Designing a minibinder against ribosome-binding factor A

A binder for this site on ribosome-binding factor A, from an unclassified member of the Cyanobacteriota, faces a surface that mixes charged, polar and hydrophobic side chains. Covering hydrophobic groups is generally favorable, but any polar group covered along with them needs a partner to replace the water it loses. All structures and binding effects described here were computed, and none was measured.

Target sequence: MSNSRRVSRVAAQIKREISQIILHEIKDERVLSGMVTVTDVDISGDLQHAKVFVSIYGAKDVKASSMAGIKSVTPEIRNHLAHRMRLRRTPELVFMEDNSLEKTTHVLTLLNHLNLQRQNQLDDCSSVQPYSLD

Starting binder, 69 residues: QSLREELEELRDEVYEFEEEGLELDKEEVTAFEIAINFFLYFGSEETEKLVKEEAEKVKKLIEEKKKNQ

Co-folded model of the target and the binder:
């Protein structure tokens, strides 16, 4: 099996697992309020370093807060990843924001509509709860 | 079966396709994943309608890939 095909499969697995970890295990309100979506994972050939690209919904200050939250919980995310994947060595994770949300026409329409809803519901911190998915 | 359960099953299928190295339209997969998160966060009729639309597009992408296997 070629190294590049293995690298691509591990990257896809990491994308899946980190998406589930953020959705189910991370309770940091800054992360939850940014509605963080993992859009891509770029892993090194030796599988020791992973760049995790994320899309964050919100104004500039919400994006900065969510990124700070993600950075603060990165060790927790890595620990969950290690337990889920059972790789010989769990890669170091670096989270990077991208513009996927702003580039997608469907999402731009939804984002504009939901921004109006969010403004009408301005109150305390977001209470988006982990929902039971199982 | 609830809509939430159906969306989870479809998202798992997308993950499995990506893990097997099968190429799906990246922009559409990203739109689907974002729509799910918005539906789970807001739970509104608008986000429900959007996520159903994105789910149907992803189902068609997967069906097309299965026919080519």
């Amino acid at each position: 099996m070629s190294n590049s095909r293995r690298v691509s499969r591990v990257a896809a697995q990491i994308k899946r697992e980190i998406s589930q970890i953020i959705l189910h295990e991370i309770k940091d309100e800054r992360v939850l309020s940014g509605m963080v979506t993992v859009t891509d994972v770029d892993i090194s050939g030796d599988l020791q370093h992973a760049k995790v690209f994320v899309s964050i919904y919100g104004a500039k200050d919400v994006k900065a807060s969510s990124m700070a939250g993600i950075k603060s919980v990165t060790p927790e995310i890595r620990n969950h990843l290690a337990h889920r994947m059972r790789l010989r060595r769990t890669p170091e994770l670096v989270f990077m924001e991208d513009n996927s949300l702003e580039k997608t026409t469907h999402v731009l329409t939804l984002l504009n509509h939901l921004n109006l809803q969010r403004q009408n519901q301005l109150d305390d911190c977001s209470s988006v709860q982990p929902y039971s998915l199982d | 079966q609830s809509l939430r359960e159906e969306l989870e099953e479809l998202r798992d299928e997308v993950y499995e396709f990506e893990e097997e190295g099968l190429e799906l339209d990246k922009e559409e997969v990203t739109a689907f994943e974002i729509a799910i998160n918005f539906f789970l966060y807001f739970g509104s009729e608008e986000t429900e309608k959007l996520v159903k639309e994105e789910a149907e597009k992803v189902k068609k992408l997967i069906e097309e890939k299965k026919k080519n296997q």

In the starting model, the binder's first helix lay against target A12, Q13, K15 and R16. Its second helix crossed target M35, T37 and Y57, with binder N37 hydrogen bonded to target T37 and the backbone of target V36. The third helix reached target L110. Each variant was made from the best design so far and compared with it, and all mutations were in the binder.

The first variant combined E19N, I34P and S44Y. Binder E19 had rested on target A12 and Q13 and formed a salt bridge with R16, binder I34 had sat against target T37 and L101, and loop residue S44 had grazed target L114. The variant ranked far worse. No reliable placement on the target emerged. Proline disrupting the second helix is a plausible cause, although the mutations were not separated.

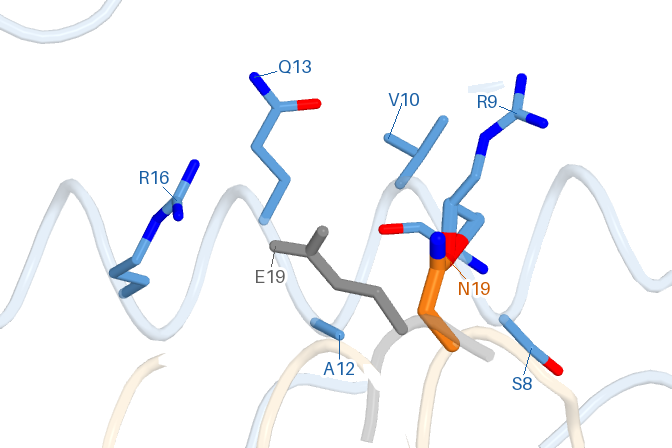
E19N near target A12, Q13 and R16, with the old side chain in gray, the new one in orange and target residues in blue. Only one of the repeated predictions is pictured each time, with dashes for its possible hydrogen bonds; some don't hold up in repeat predictions, and the text doesn't count them.

R11Y and E20Y replaced first-helix residues that had only brushed target L23 and R5, respectively. The modelled interface deteriorated. Binder Y11 settled on target R16, binder Y15 moved from that arginine to target A12, and binder E19 lost its packing on target A12 and Q13. The tyrosines may have disturbed a better arrangement of their neighbors.

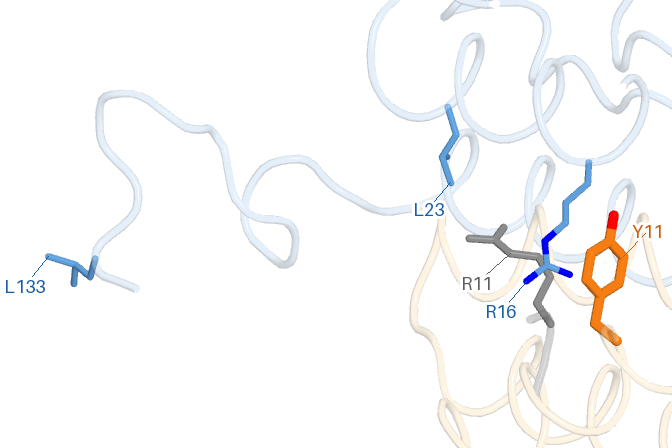
R11Y with target R16, L23 and L133.

I34F enlarged the residue lying on target T37 and L101, while T47W replaced a third-helix threonine at the fringe of target L110 and L114. Together they were predicted to be strongly deleterious. Binder F34 met target S55 and V107, and W47 met target L114, but binder N37 lost its hydrogen bond to the target backbone. The added bulk may have pushed the second helix out of place.

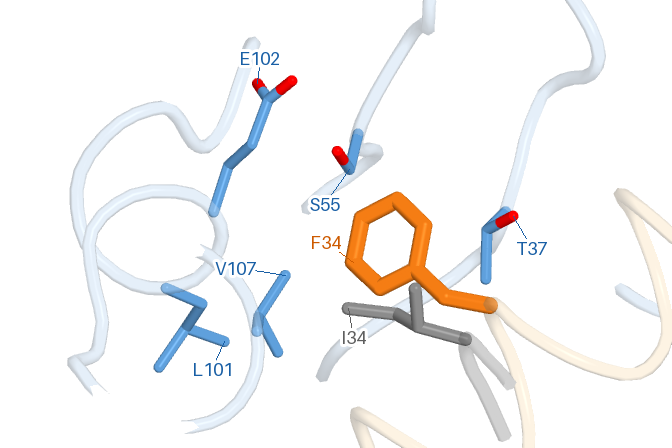
I34F among target T37, S55, L101 and V107.

R11W changed the arginine near target L23, and E33R replaced a second-helix glutamate that had formed a salt bridge with target K15. This pair ranked worse. Binder W11 scarcely reached target S19, and R33 put a positive charge beside target K15. Repulsion, along with lost packing between binder I34 and target L101, probably outweighed gains such as a hydrogen bond from binder Y15 to target S19.

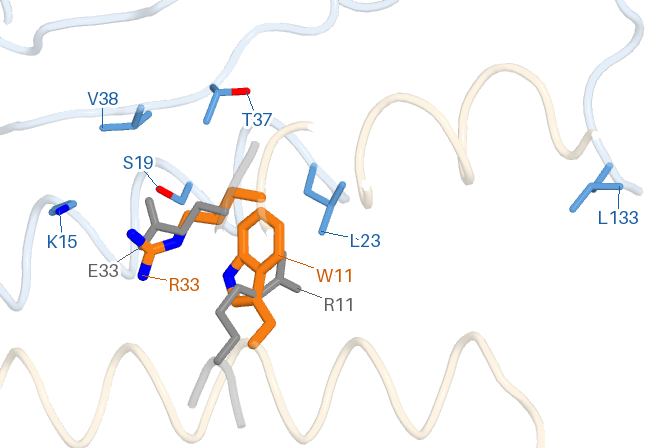
E33R and R11W with target K15, S19, L23 and T37.

F38I and Y41H altered aromatic residues of the second helix. Both had touched target M35, and binder F38 had also reached target Y57 and L111. The modelled interface improved, and both mutations were carried forward. Binder I38 kept target L111 and H41 kept target M35. Smaller side chains may have fitted more easily, but the contacts do not explain the gain or show which mutation supplied it.

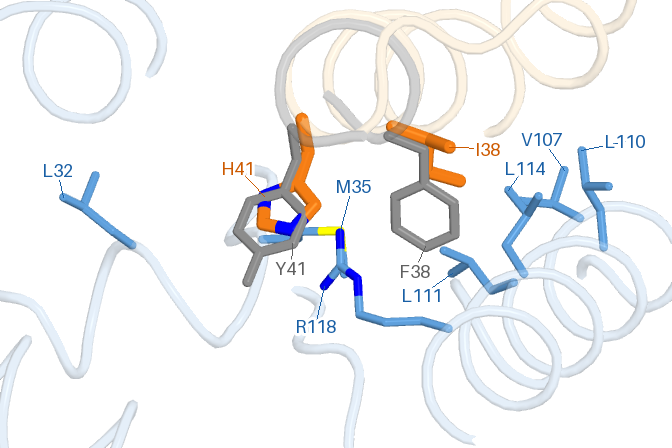
F38I and Y41H near target L32, M35 and L111.

E19I removed the glutamate that lay on target A12 and Q13 and paired with R16. It was predicted to be beneficial and was kept. Binder I19 packed against the same residues, although the salt bridge from binder D12 to target R16 also disappeared. Alanine and the carbon stems of glutamine and arginine offer a nonpolar surface, which probably suited isoleucine better than a partly covered charge.

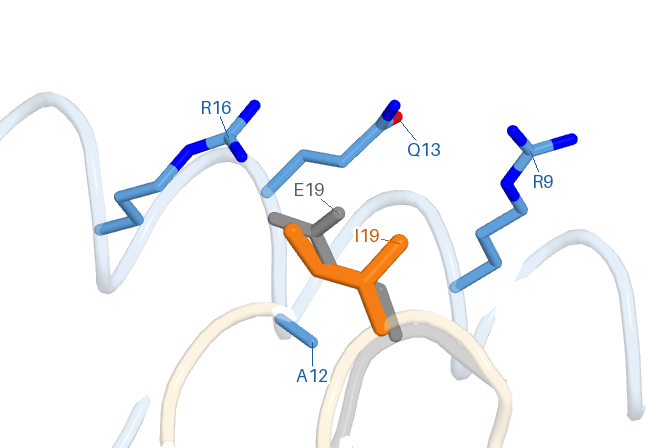
E19I with target R9, A12, Q13 and R16.

T30N exchanged a second-helix threonine resting on target T39 for another small polar residue. The ranking hardly moved, and the mutation was not kept. Asparagine made the same contact, apparently adding nothing.

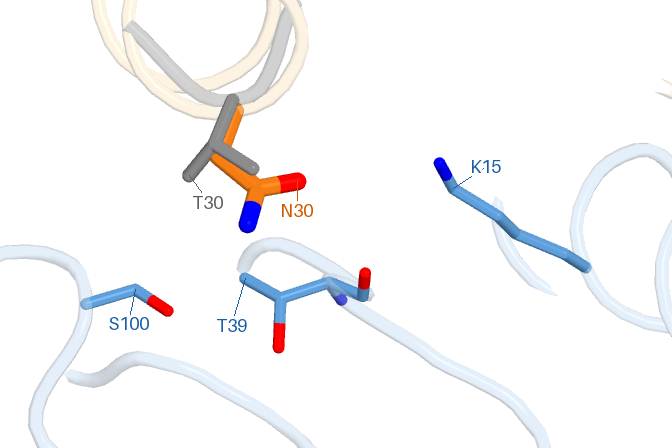
T30N beside target K15, T39 and S100.

T30N was then paired with A31L, at an alanine that had just reached target T104. The combination was predicted to be neutral and was set aside. Binder N30 stayed on target T39, while L31 extended to target T104 and V107 without evident benefit.

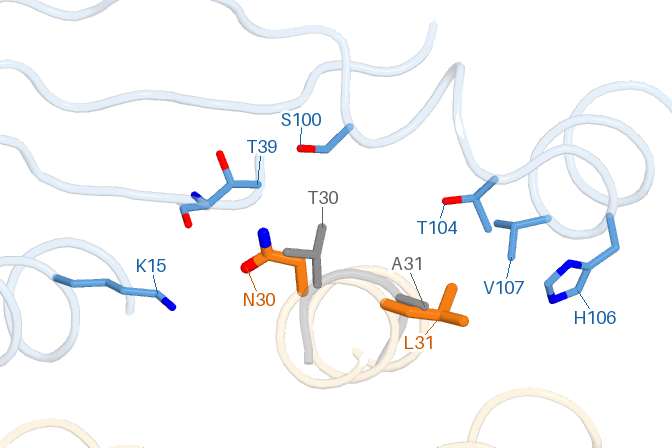
T30N and A31L with target T39, T104 and V107.

L10V shortened a first-helix residue that had no persistent contact with the target. The design ranked worse. Valine made no lasting contact either, but the salt bridge between binder E33 and target K15 was lost. The effect was presumably indirect, since valine favors helices less than leucine and could have altered the binder's internal packing.

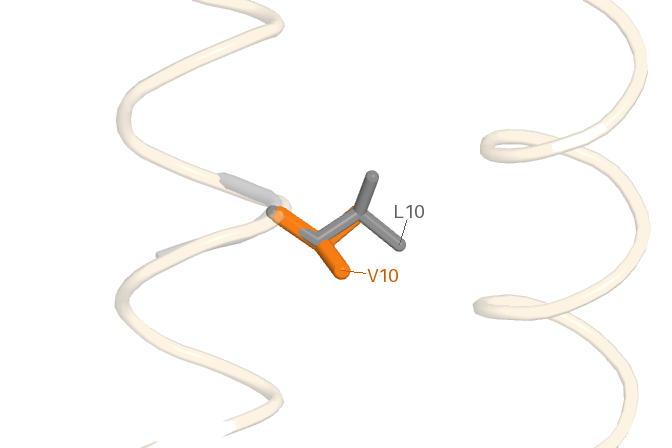
L10V, with no target residue near enough to be drawn.

A31L was tried alone, again replacing the alanine at the edge of target T104. The modelled interface was about as good as before, so alanine stayed. Leucine reached target T104 and V107, and binder T30 and L50 gained packing on target L101 and H106, respectively. Binder F42 lost target L111, however, and these changes may have cancelled.

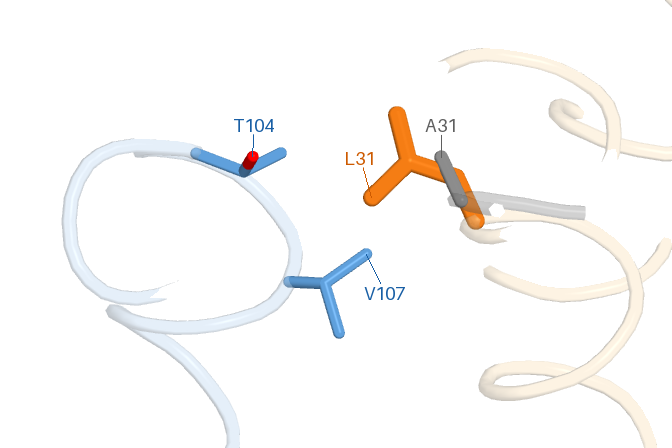
A31L beside target T104 and V107.

V29I changed a second-helix valine that grazed target K15, and E46I a third-helix glutamate that lay on target L110. This variant ranked about the same and was not kept. Binder I29 and I46 only skimmed target K15 and L114, respectively, so little of the added hydrophobic surface seems to have been buried.

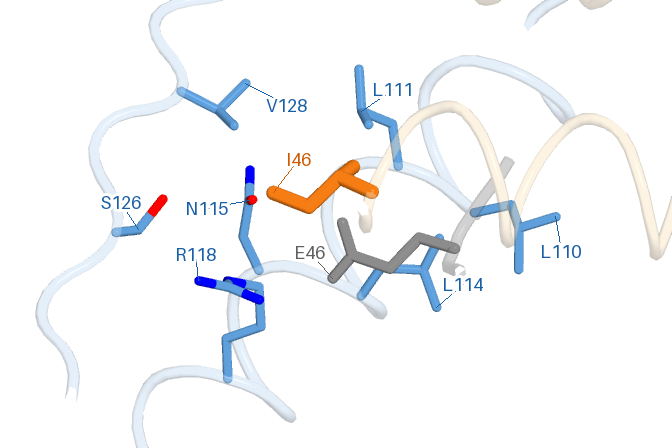
E46I near target L110, L111 and L114.

S44T added a methyl group to the loop serine at the margin of target L114. The predicted effect was neutral, and serine was retained. Threonine had no stable target contact. The binder shifted, with its L50 gaining target L111 as its F42 lost target L111 and L114, apparently an even trade.

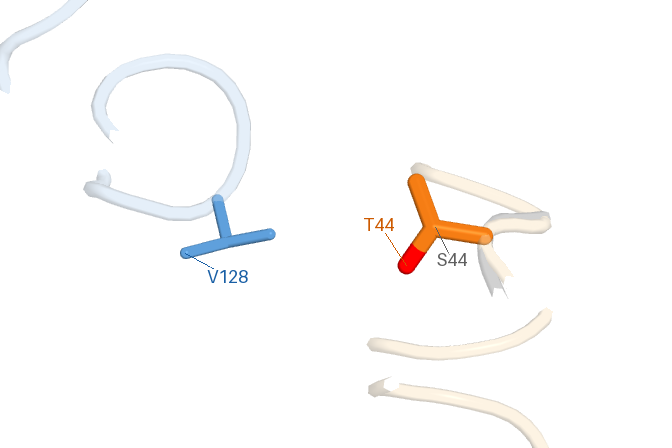
S44T near target V128, with the old binder superimposed on the new pose.

I34F and L50F put rings where binder I34 had touched target T37 and L101 and binder L50, in the third helix, had touched target V107 and L110. The modelled interface deteriorated. Both rings kept the old partners, with F34 adding target T39, S55, S100, T104 and V107, and F50 adding target H106. Yet binder E33 lost its salt bridge to target K15, and binder F42 left target L111. Accommodating the rings may have cost more than their wider contact returned.

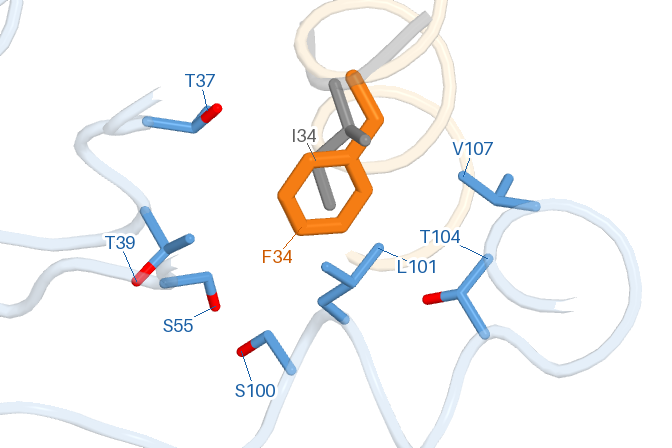
I34F among target T37, T39, S55, L101 and V107.

E16D, E33L and A55G came together. Binder E33 had paired with target K15, whereas binder E16 in the first helix and A55 in the third had no regular target partner. The variant ranked better and became the best design so far. In a shifted pose, binder D16 formed a salt bridge with target R16, and L33 lightly touched target K15, T37 and V38. Binder Y15 gained a hydrogen bond to target S19, and binder I38 and F42 reached target Y57, with F42 leaving target L111 and L114. The new seating may explain the gain, which cannot be assigned to any one mutation.

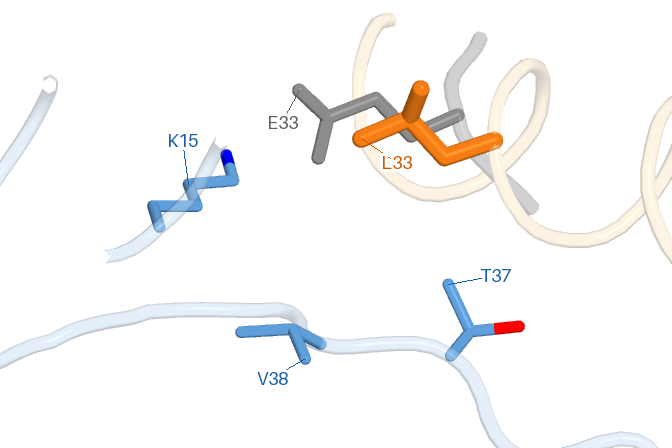
E33L with target K15, T37 and V38.

L33P replaced that leucine, which had been in light contact with target K15, T37 and V38. The modelled interface deteriorated sharply. Proline only brushed target T37. So small a loss of contact suggests that the cause lay in the backbone, where proline cannot donate the hydrogen bond that a helix needs.

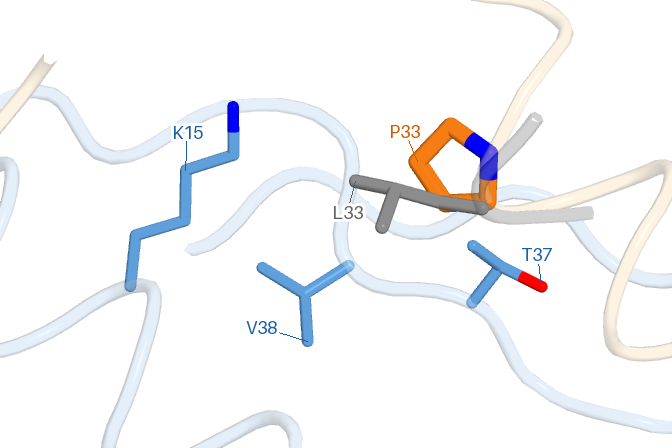
L33P with target K15, T37 and V38.

S44T was revisited in the new background, where the serine had no consistent target contact. It again ranked about level and was dropped. Threonine also stayed clear of the target, and lost packing between binder I38 and target Y57 carried no evident cost.

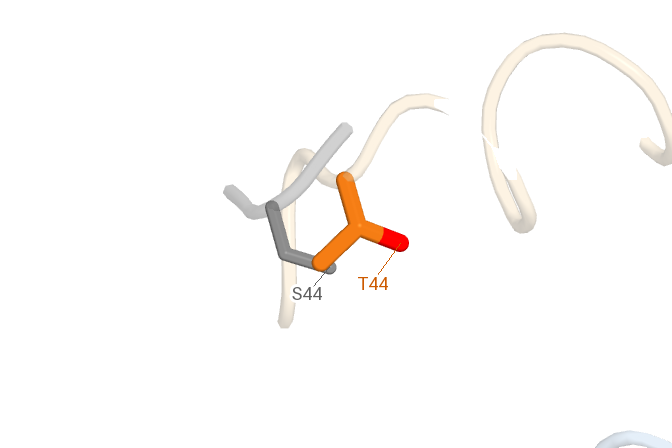
S44T, with no target residue within drawing distance.

Y15Q replaced the first-helix tyrosine that lay against target R16 and hydrogen bonded to target S19. It was predicted to be highly deleterious. Glutamine still touched the arginine but lost the hydrogen bond. Binder K26 also lost its packing on target D40, and a new bond from binder N37 to the backbone of target M35 did not compensate. Tyrosine probably offered both a broad face for the arginine and the reach to meet the serine.

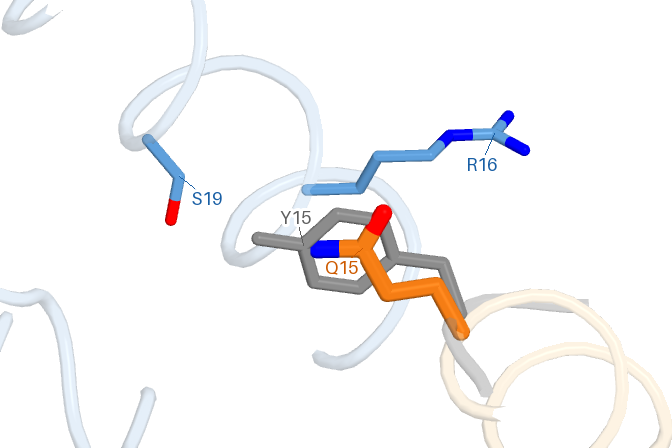
Y15Q beside target R16 and S19.

I19E restored glutamate where isoleucine had covered target A12, Q13 and R16, and H41R replaced the histidine on target M35. The result ranked worse. Binder E19 kept the packing on target A12 and Q13, regained the salt bridge to target R16 and made a backbone hydrogen bond to target R9. Binder R41 kept target M35 and bonded to the backbone of target L32. These polar contacts may not have repaid the cost of stripping water from charges, which agrees with the E19I result, although H41R could also have contributed.

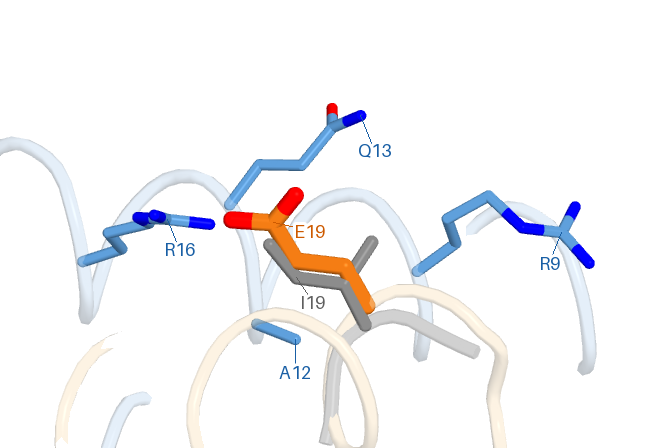
I19E with target R9, A12, Q13 and R16.

E20R reversed the charge of a first-helix residue that had grazed target R9. The mutation was predicted to be neutral and was not adopted. Arginine found no lasting partner on the target, suggesting that this side chain mostly faced solvent.

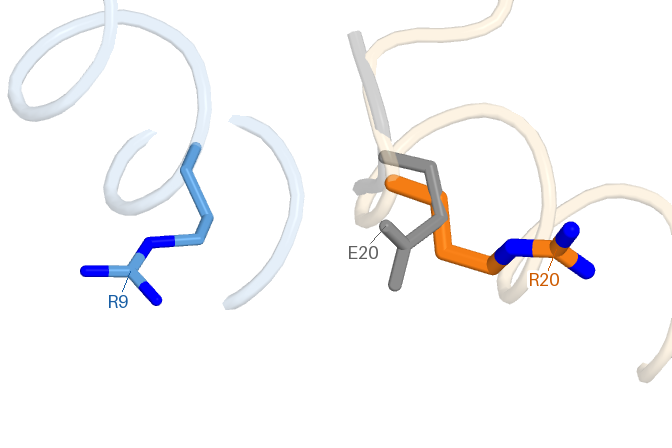
E20R near target R9.

The best design overall carried E16D, E19I, E33L, F38I, Y41H and A55G. It ranked far better than the starting binder, and its interface was predicted with confidence.

Final sequence: QSLREELEELRDEVYDFEIEGLELDKEEVTAFLIAINIFLHFGSEETEKLVKEEGEKVKKLIEEKKKNQ

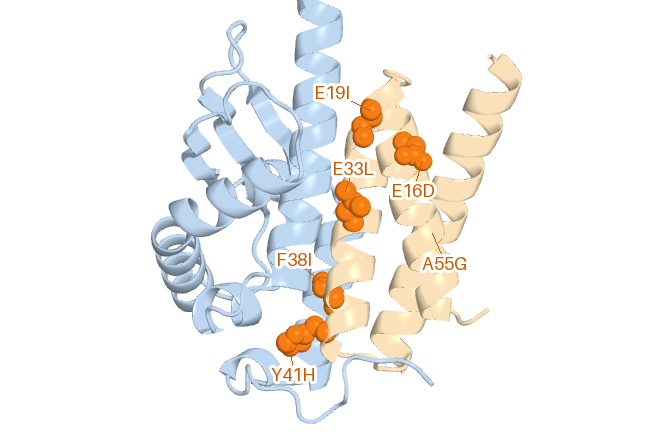
The final complex, with the target in pale blue, the binder in pale orange and side chains that differ from the start as orange spheres.

On the binder's first helix, the predictions favored tyrosine at position 15 against target R16 and S19, and a hydrophobic isoleucine at 19 across target A12, Q13 and R16. Complementary charges surrounded them, with binder D16 paired to target R16 and binder E18 to target K15. On the second helix, the favored design paired K26 with target D40, laid T30 and I34 against the region of target T37, T39 and L101, and used N37 to hydrogen bond to target T37 and the V36 backbone. Binder I38, H41 and F42 covered target M35, Y57 and L111, while binder E46 and L50 on the third helix met target L114 and L110. Several of these residues were never varied, or changed only in groups, so the evidence was clearest at positions 15 and 19.

The predictions disfavored proline in the second helix, glutamine in place of binder Y15, and valine in place of binder L10. Variants with phenylalanine at binder position 34, arginine at 33 facing target K15, or an aromatic residue at 11 also ranked worse, though always alongside other mutations. Extra contacts alone did not reliably improve the modelled interface, and the substitutions tried at binder positions 29, 30, 31 and 46 made little difference.